# An antibody Fv against a Pseudomonas PAS domain-containing protein

The target, a PAS domain-containing protein from Pseudomonas: MSTALQLLQQIDAAYQRLHGKGIGADVFDGEESGRLDWLHEQAPFALLAHDASADPRFIYVNAAARQAFGYGEEEFIGLPSRLSADADAQADRDAILASVRERGFAQGYAGTRIRKDGSHFRIERGELWQLDEPKGQAALVWAAA

The starting Fv, numbered sequentially along each chain: VH: EVQLVQSGAEVKKPGASVKVSCKASGYTFTSYYMYWVRQAPGQGLEWIGEIDPSSGSTNFNEKFKSRATLTVDTSTSTAYLELSSLRSEDTAVYYCARPRGSSYWGQGTLVTVSS VL: DIQMTQSPSSLSASVGDRVTITCKASQNIFNMVAWFQQKPGKAPKGLIYSASNLYSGVPSRFSGSGSGTDFTLTISSLQPEDFATYYCQQKFNYPYTFGQGTKVEIK

Backbone model:
């Protein structure tokens, strides 16, 4: 199992502890043994996580996140997560991240994000949750269709 | 073996209510969503809604939301669809379905609404 | 609501033919489409999920493709047991709507 899939397993386990079901349970129709691979390669929603350092950096991204934000995997991992939003969106982003640190989970999040090329896009139906191992936060967001 | 066994056919008058049951076996009932779908005679499939048996949480097609109720009884592994204020247009075969893996469907329950 | 439009409404084909059915979504649904087969008097049976993945036990002559708004179900060599009505369904957003169906008749 790759480092990315090992991290995804931990991200999913944190989600299961909060919700009683794994990520994508309402929309994934394959066998359970294929669900993590589907989340990583095929899920239509962006799935991301960043660490708990002073300037949090991305530690996990799925294929939809790479497509939506326009980064390749090697350049996305280690990127400061604050760079995914411009100055106008930072206050909203900081508020939701702080709320997640205190409450453990947020849902229904929407906001504006910035791609590698500087263009803007909307995210919707966002879910965010705390990670204990590794420490950090995960997000599930839908790029506006 | 996963099985979804539905209650028998019903004949109702306009304005009445109907409650269709769907008994599940062969899997952990609370681990999977349950869908409800209907099919009017000679027509296509129409999604009614879904329920998460572990929490009782539901999502509905807005067309049915005011008249449809989805419930579960986890002690008997049974899902229920109740549809009220029936009209002749509600005449259909009603299916429960569990997605995931091999996509399992009940045998269908014909509900006929006539005066 | 997201509309799913199937083409054709019906078709006739011979055993051994390659059959193609299309489904068009009214908006981008990424890969969130499933395909179902229904024979007269029977419940639907799942064939394809997430545009291109076979459900367990589905014969390999069935395949799915597409993304965005345009999706295709293909039967590579039609068999006598494949005459049925086929439906697409989107699972991108509530309500999870179906296409109107495509009836495949064996000539």

All structures and outcomes here were computed, and none was measured in an assay.

## 1. Heavy-chain G101A

With heavy-chain G101A, predicted binding got much worse. Gly101, in CDR-H3, had hydrogen-bonded backbone to backbone with target Asp29 and Gly30, whereas the alanine variant could not be placed reliably. Such a close main-chain approach may leave little room even for a methyl group.

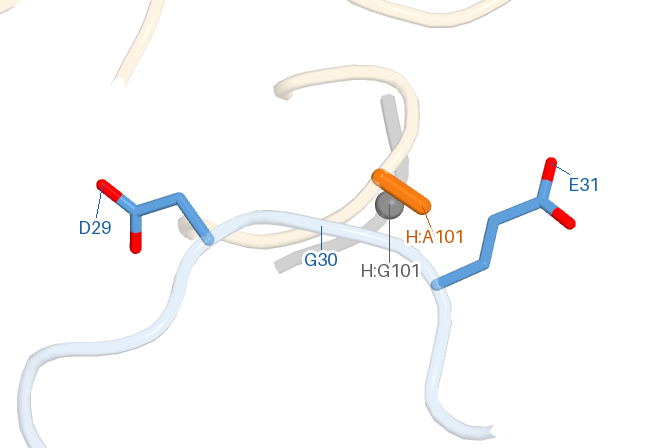
Heavy-chain G101A by target Asp29, Gly30 and Glu31, with the old side chain gray, the new one orange and the target blue. The close-ups each come from a single predicted structure, whose polar contacts are dashed; the discussion ignores those that don't recur across predictions.

## 2. Heavy-chain R100W

In the heavy-chain R100W variant, modelled binding was far weaker than in the parent sequence. Arg100 of CDR-H3 had lain against target Phe28 and Asp29, hydrogen-bonded to the Phe28 backbone and formed a salt bridge with Glu32, despite the nearby Arg35. No convincing complex emerged with tryptophan, which probably lacked the charge and flexibility this acidic stretch called for.

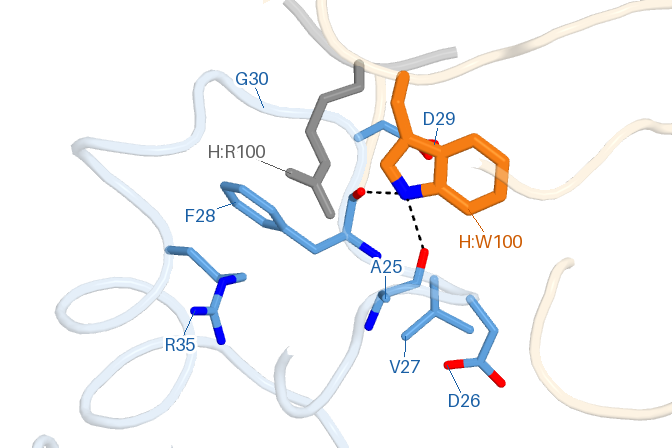
Heavy-chain R100W with target residues Ala25 through Gly30 and Arg35.

## 3. Light-chain M32R

Under light-chain M32R, the predicted interface became much weaker. Met32, in CDR-L1, had nestled against target Val27, Trp38 and Pro44, and with arginine the binding mode was uncertain. Burying a charge among those nonpolar side chains would likely be costly.

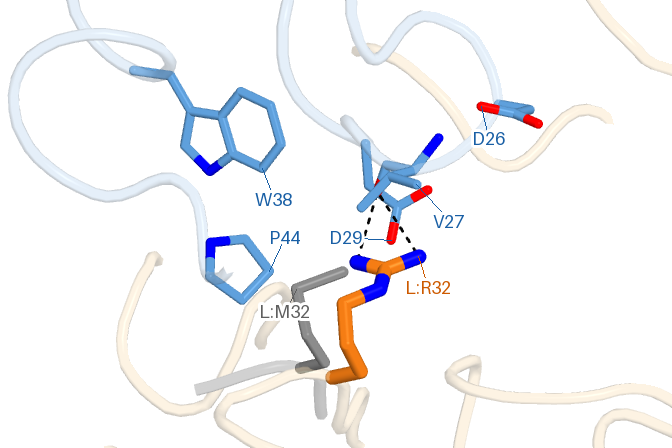
Light-chain M32R near target Val27, Trp38 and Pro44.

## 4. Heavy-chain G101A and light-chain Y96D

The effect of heavy-chain G101A with light-chain Y96D on computed binding was a large reduction. Tyr96 of CDR-L3 had only grazed target Asp26 and Val27, and the variant gave no dependable geometry. An aspartate beside Asp26 might be repelled, but G101A alone had already caused a large loss, so Y96D could not be judged.

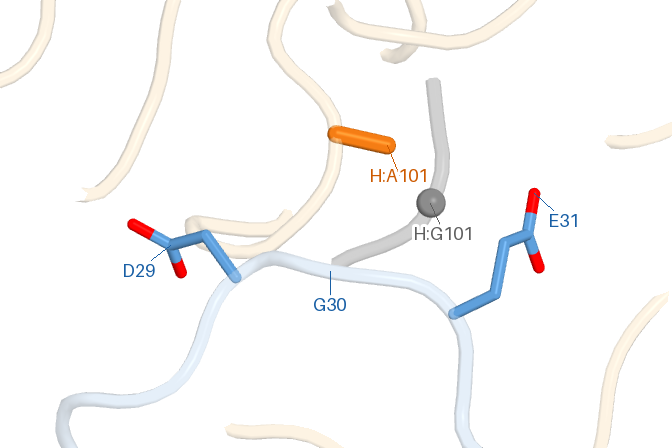
Heavy-chain G101A by target Asp29, Gly30 and Glu31, with the variant overlaid on the earlier design's pose.

## 5. Heavy-chain S102R and light-chain Y96W

When heavy-chain S102R and light-chain Y96W were introduced, the modelled complex was tighter. In CDR-H3, Ser102 had made no consistent contact, while Arg102 just reached target Glu31. Trp96 rested against target Val27, which the tyrosine had only skimmed. Elsewhere, light-chain Tyr55 lost its hydrogen bond to target Asp29.

The larger ring, the added positive charge near an acidic loop, or both could have helped, but neither was tested alone. This variant became the parent sequence.

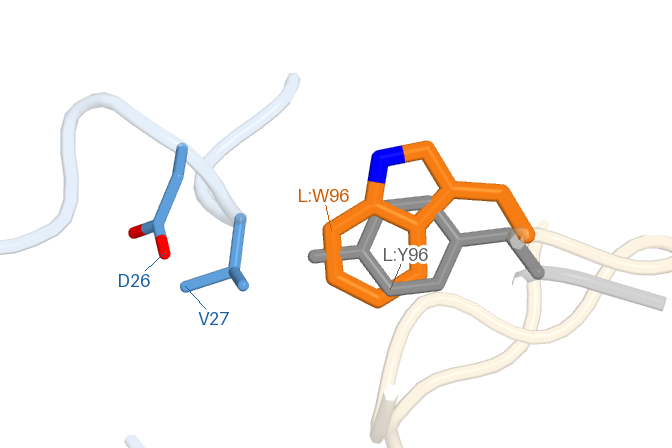
Light-chain Y96W beside target Asp26 and Val27.

## 6. Light-chain M32F

With light-chain M32F, predicted binding fell sharply. Phenylalanine kept the position hydrophobic, yet the methionine's contacts with target Val27, Trp38 and Pro44 gave way to an ill-defined complex. Together with M32R, this suggested that the site needed a side chain both nonpolar and slender.

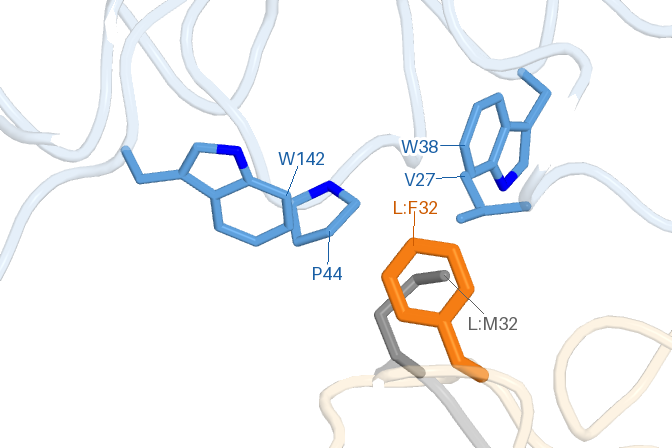
Light-chain M32F among target Val27, Trp38, Pro44 and Trp142.

## 7. Heavy-chain Y33W and light-chain N31M

In the variant carrying heavy-chain Y33W and light-chain N31M, computed binding was far weaker than in the parent sequence. Trp33, in CDR-H1, covered target Lys21, Ala25 and Asp26 as the tyrosine had. In CDR-L1, Met31 leaned on target Gln42 but lost the hydrogen bond Asn31 had made to its backbone. Light-chain Ser56 gained a hydrogen bond to target Glu31.

The lost backbone bond may have mattered, but the contacts did not fully explain so large a drop or show which substitution caused it.

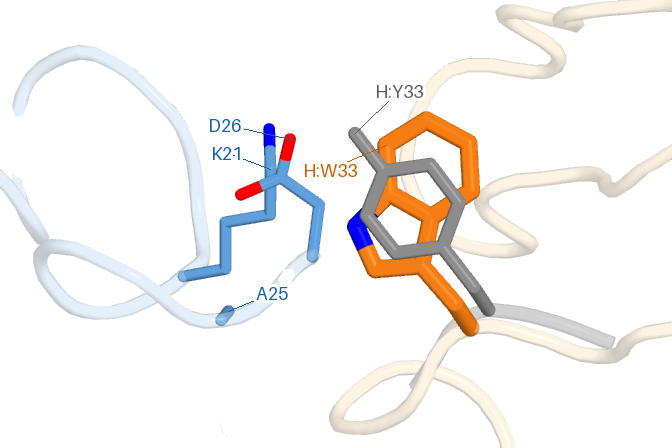
Heavy-chain Y33W against target Lys21, Ala25 and Asp26.

## 8. Light-chain K91D and F92I

Under light-chain K91D and F92I, both in CDR-L3, the predicted interface weakened greatly. Lys91 had formed a salt bridge with target Asp29, while Phe92 had lain against target Trp142 and hydrogen-bonded through its backbone to Arg125. The variant could not be docked with any certainty. Setting one carboxylate opposite another was a plausible cause, though the loss of the aromatic ring could also have contributed.

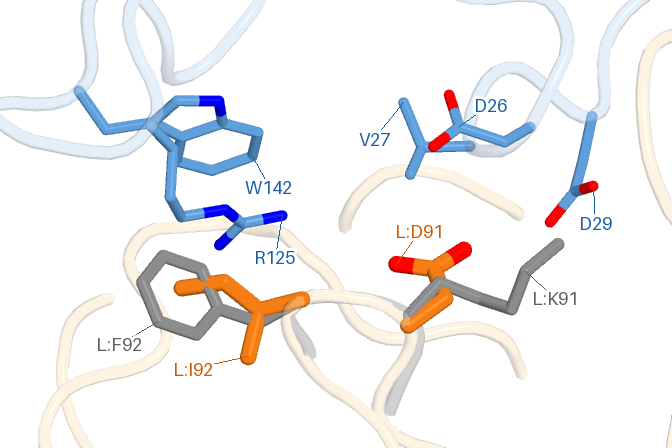
Light-chain K91D and F92I near target Asp29, Arg125 and Trp142, with the variant overlaid on the earlier design's pose.

## 9. Light-chain N31V

The effect of light-chain N31V on modelled binding was a reduction. Valine only brushed target Gln42, and the asparagine's hydrogen bond to that backbone was gone. Heavy-chain Arg100 also lost its bond to the target Phe28 backbone, although light-chain Phe92 picked up contact with target Pro44. Both nonpolar replacements at position 31 had now appeared in weaker variants, suggesting that the amide was useful.

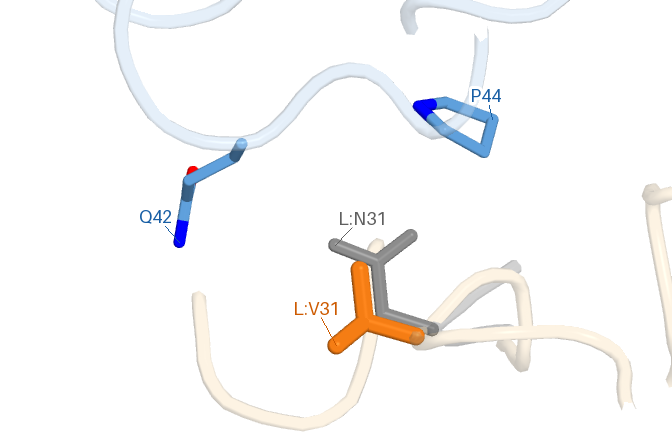
Light-chain N31V beside target Gln42 and Pro44.

## 10. Light-chain Y55K

When light-chain Y55K was introduced, the predicted complex was tighter. Tyr55, in CDR-L2, had been resting against target Asp29 without a hydrogen bond since variant 5. Lys55 bonded to the Asp29 backbone, and light-chain framework Tyr49 gained contact with target Phe28. A flexible, positively charged donor probably suited this acidic loop, although no salt bridge to Lys55 appeared. The substitution was carried into the parent sequence.

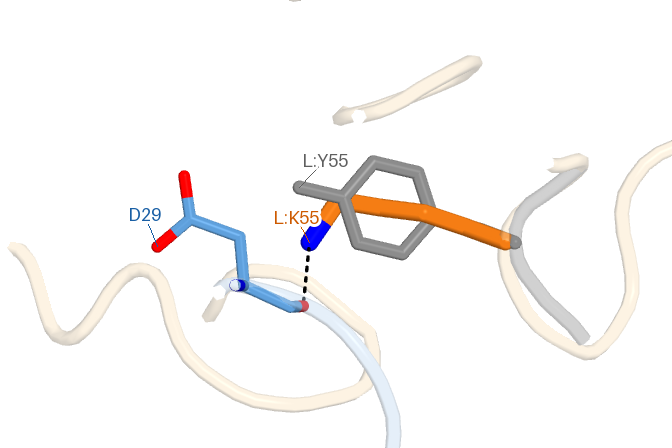
Light-chain Y55K next to target Asp29.

## 11. Light-chain F30Y

With light-chain F30Y, computed binding stayed about where it was. The CDR-L1 ring still sat against target Pro44, and the new hydroxyl allowed a hydrogen bond to the backbone of target Ala143. That bond may only have repaid the cost of taking the hydroxyl out of water. The parent sequence kept Phe30.

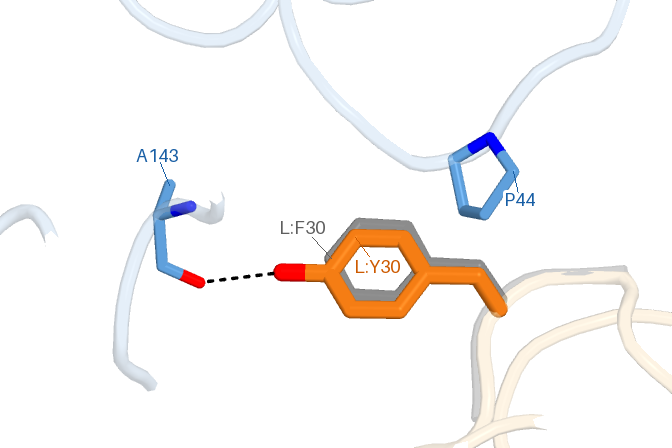
Light-chain F30Y with target Pro44 and Ala143.

## 12. Heavy-chain G101H and light-chain S56Y

In the variant combining heavy-chain G101H and light-chain S56Y, predicted binding was much weaker than in the parent sequence. His101 kept the backbone bonds to target Asp29 and Gly30 and added contact with Gly30 and Glu31. Tyr56, in CDR-L2, stayed at the fringe of target Glu31, like the serine, and light-chain Ser50 gained contact with target Trp38. These contacts did not account for the loss. Given G101A, histidine was the likelier cause, but it was not tested alone.

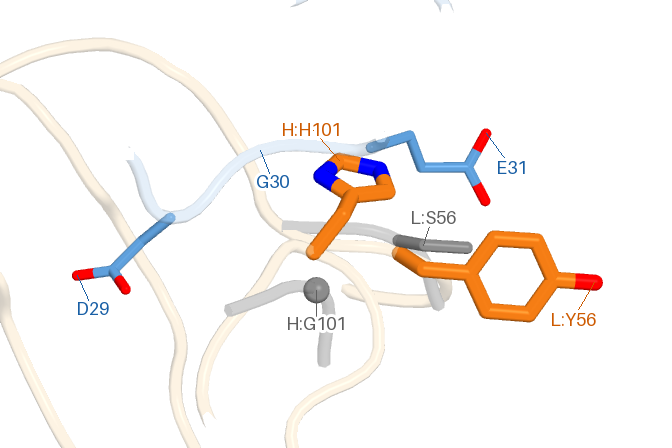
Heavy-chain G101H and light-chain S56Y near target Asp29, Gly30 and Glu31.

## 13. Heavy-chain D52W

Under heavy-chain D52W, the modelled interface became stronger. Asp52 of CDR-H2 had formed a salt bridge with target Lys21; tryptophan gave that up and lay against both Lys21 and Ala25. Heavy-chain Tyr33 switched from nonpolar contact with Lys21 to a hydrogen bond, while heavy-chain Thr30 lost its backbone bond to that lysine. Light-chain Asn93 came against target Arg125, and light-chain Tyr94 hydrogen-bonded to target Asp26.

The broad ring and the accompanying adjustments apparently outweighed the salt bridge. Trp52 joined the parent sequence.

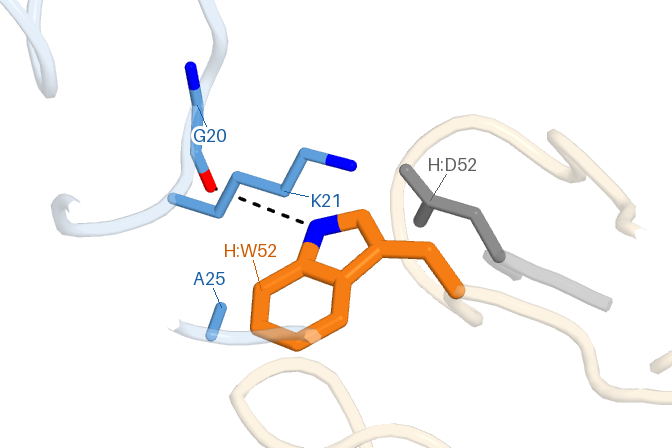
Heavy-chain D52W by target Gly20, Lys21 and Ala25.

## 14. Heavy-chain G101Q

The effect of heavy-chain G101Q on predicted binding was a large reduction. Gln101 preserved the backbone bonds to target Asp29 and Gly30 and added contact with Glu31, but light-chain Lys55 lost its bond to the Asp29 backbone. Every replacement of Gly101 had fared badly, whether or not a defined complex remained. This pointed to a need for glycine's small size or backbone freedom, which the contacts alone did not reveal.

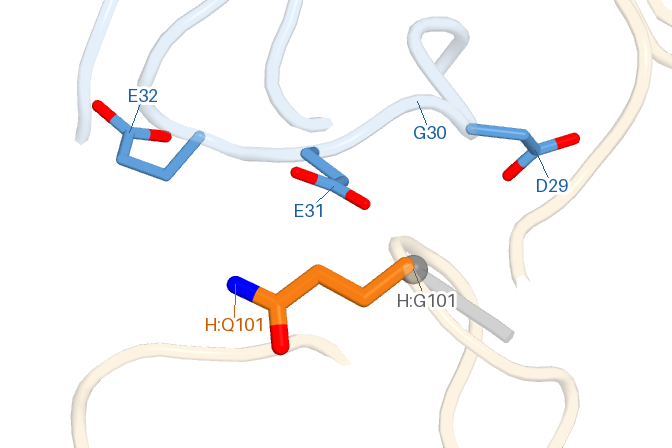
Heavy-chain G101Q beside target residues Asp29 through Glu32.

## The final design and the target's preferences

The best design was variant 13, carrying heavy-chain D52W and S102R and light-chain Y55K and Y96W. Its interface was modelled with confidence, and its predicted binding was far better than that of the starting Fv.

Its sequence: VH: EVQLVQSGAEVKKPGASVKVSCKASGYTFTSYYMYWVRQAPGQGLEWIGEIWPSSGSTNFNEKFKSRATLTVDTSTSTAYLELSSLRSEDTAVYYCARPRGRSYWGQGTLVTVSS VL: DIQMTQSPSSLSASVGDRVTITCKASQNIFNMVAWFQQKPGKAPKGLIYSASNLKSGVPSRFSGSGSGTDFTLTISSLQPEDFATYYCQQKFNYPWTFGQGTKVEIK

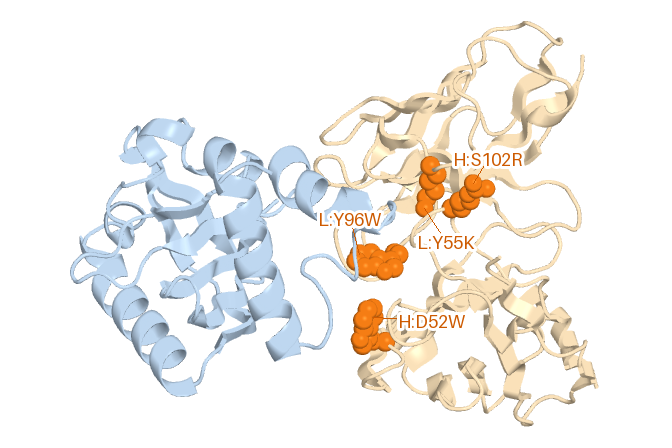
The final complex, with the target pale blue, the binder pale orange and side chains that differ from the start as orange spheres.

The predictions favored a binder built around the target's acidic loop from Asp26 to Gly30 and the adjoining Glu32. Heavy-chain Gly101 met the loop backbone, surrounded by positive side chains: heavy-chain Arg100 at Glu32, and light-chain Lys91 and Lys55 at Asp29.

Beside this loop, they favored slender light-chain Met32 against target Val27, Trp38 and Pro44, light-chain Asn31 as a hydrogen-bonding partner for the Gln42 backbone, and heavy-chain Trp52 over Lys21 and Ala25. Light-chain position 30 accepted either phenylalanine or tyrosine against Pro44. Light-chain Trp96 and heavy-chain Arg102 were supported only as a pair.

The changes to avoid, by these predictions, were replacing heavy-chain Gly101, swapping heavy-chain Arg100 for a bulky aromatic, putting a charge or a rigid ring at light-chain 32, making light-chain 31 nonpolar and, less certainly, placing an acid opposite target Asp29.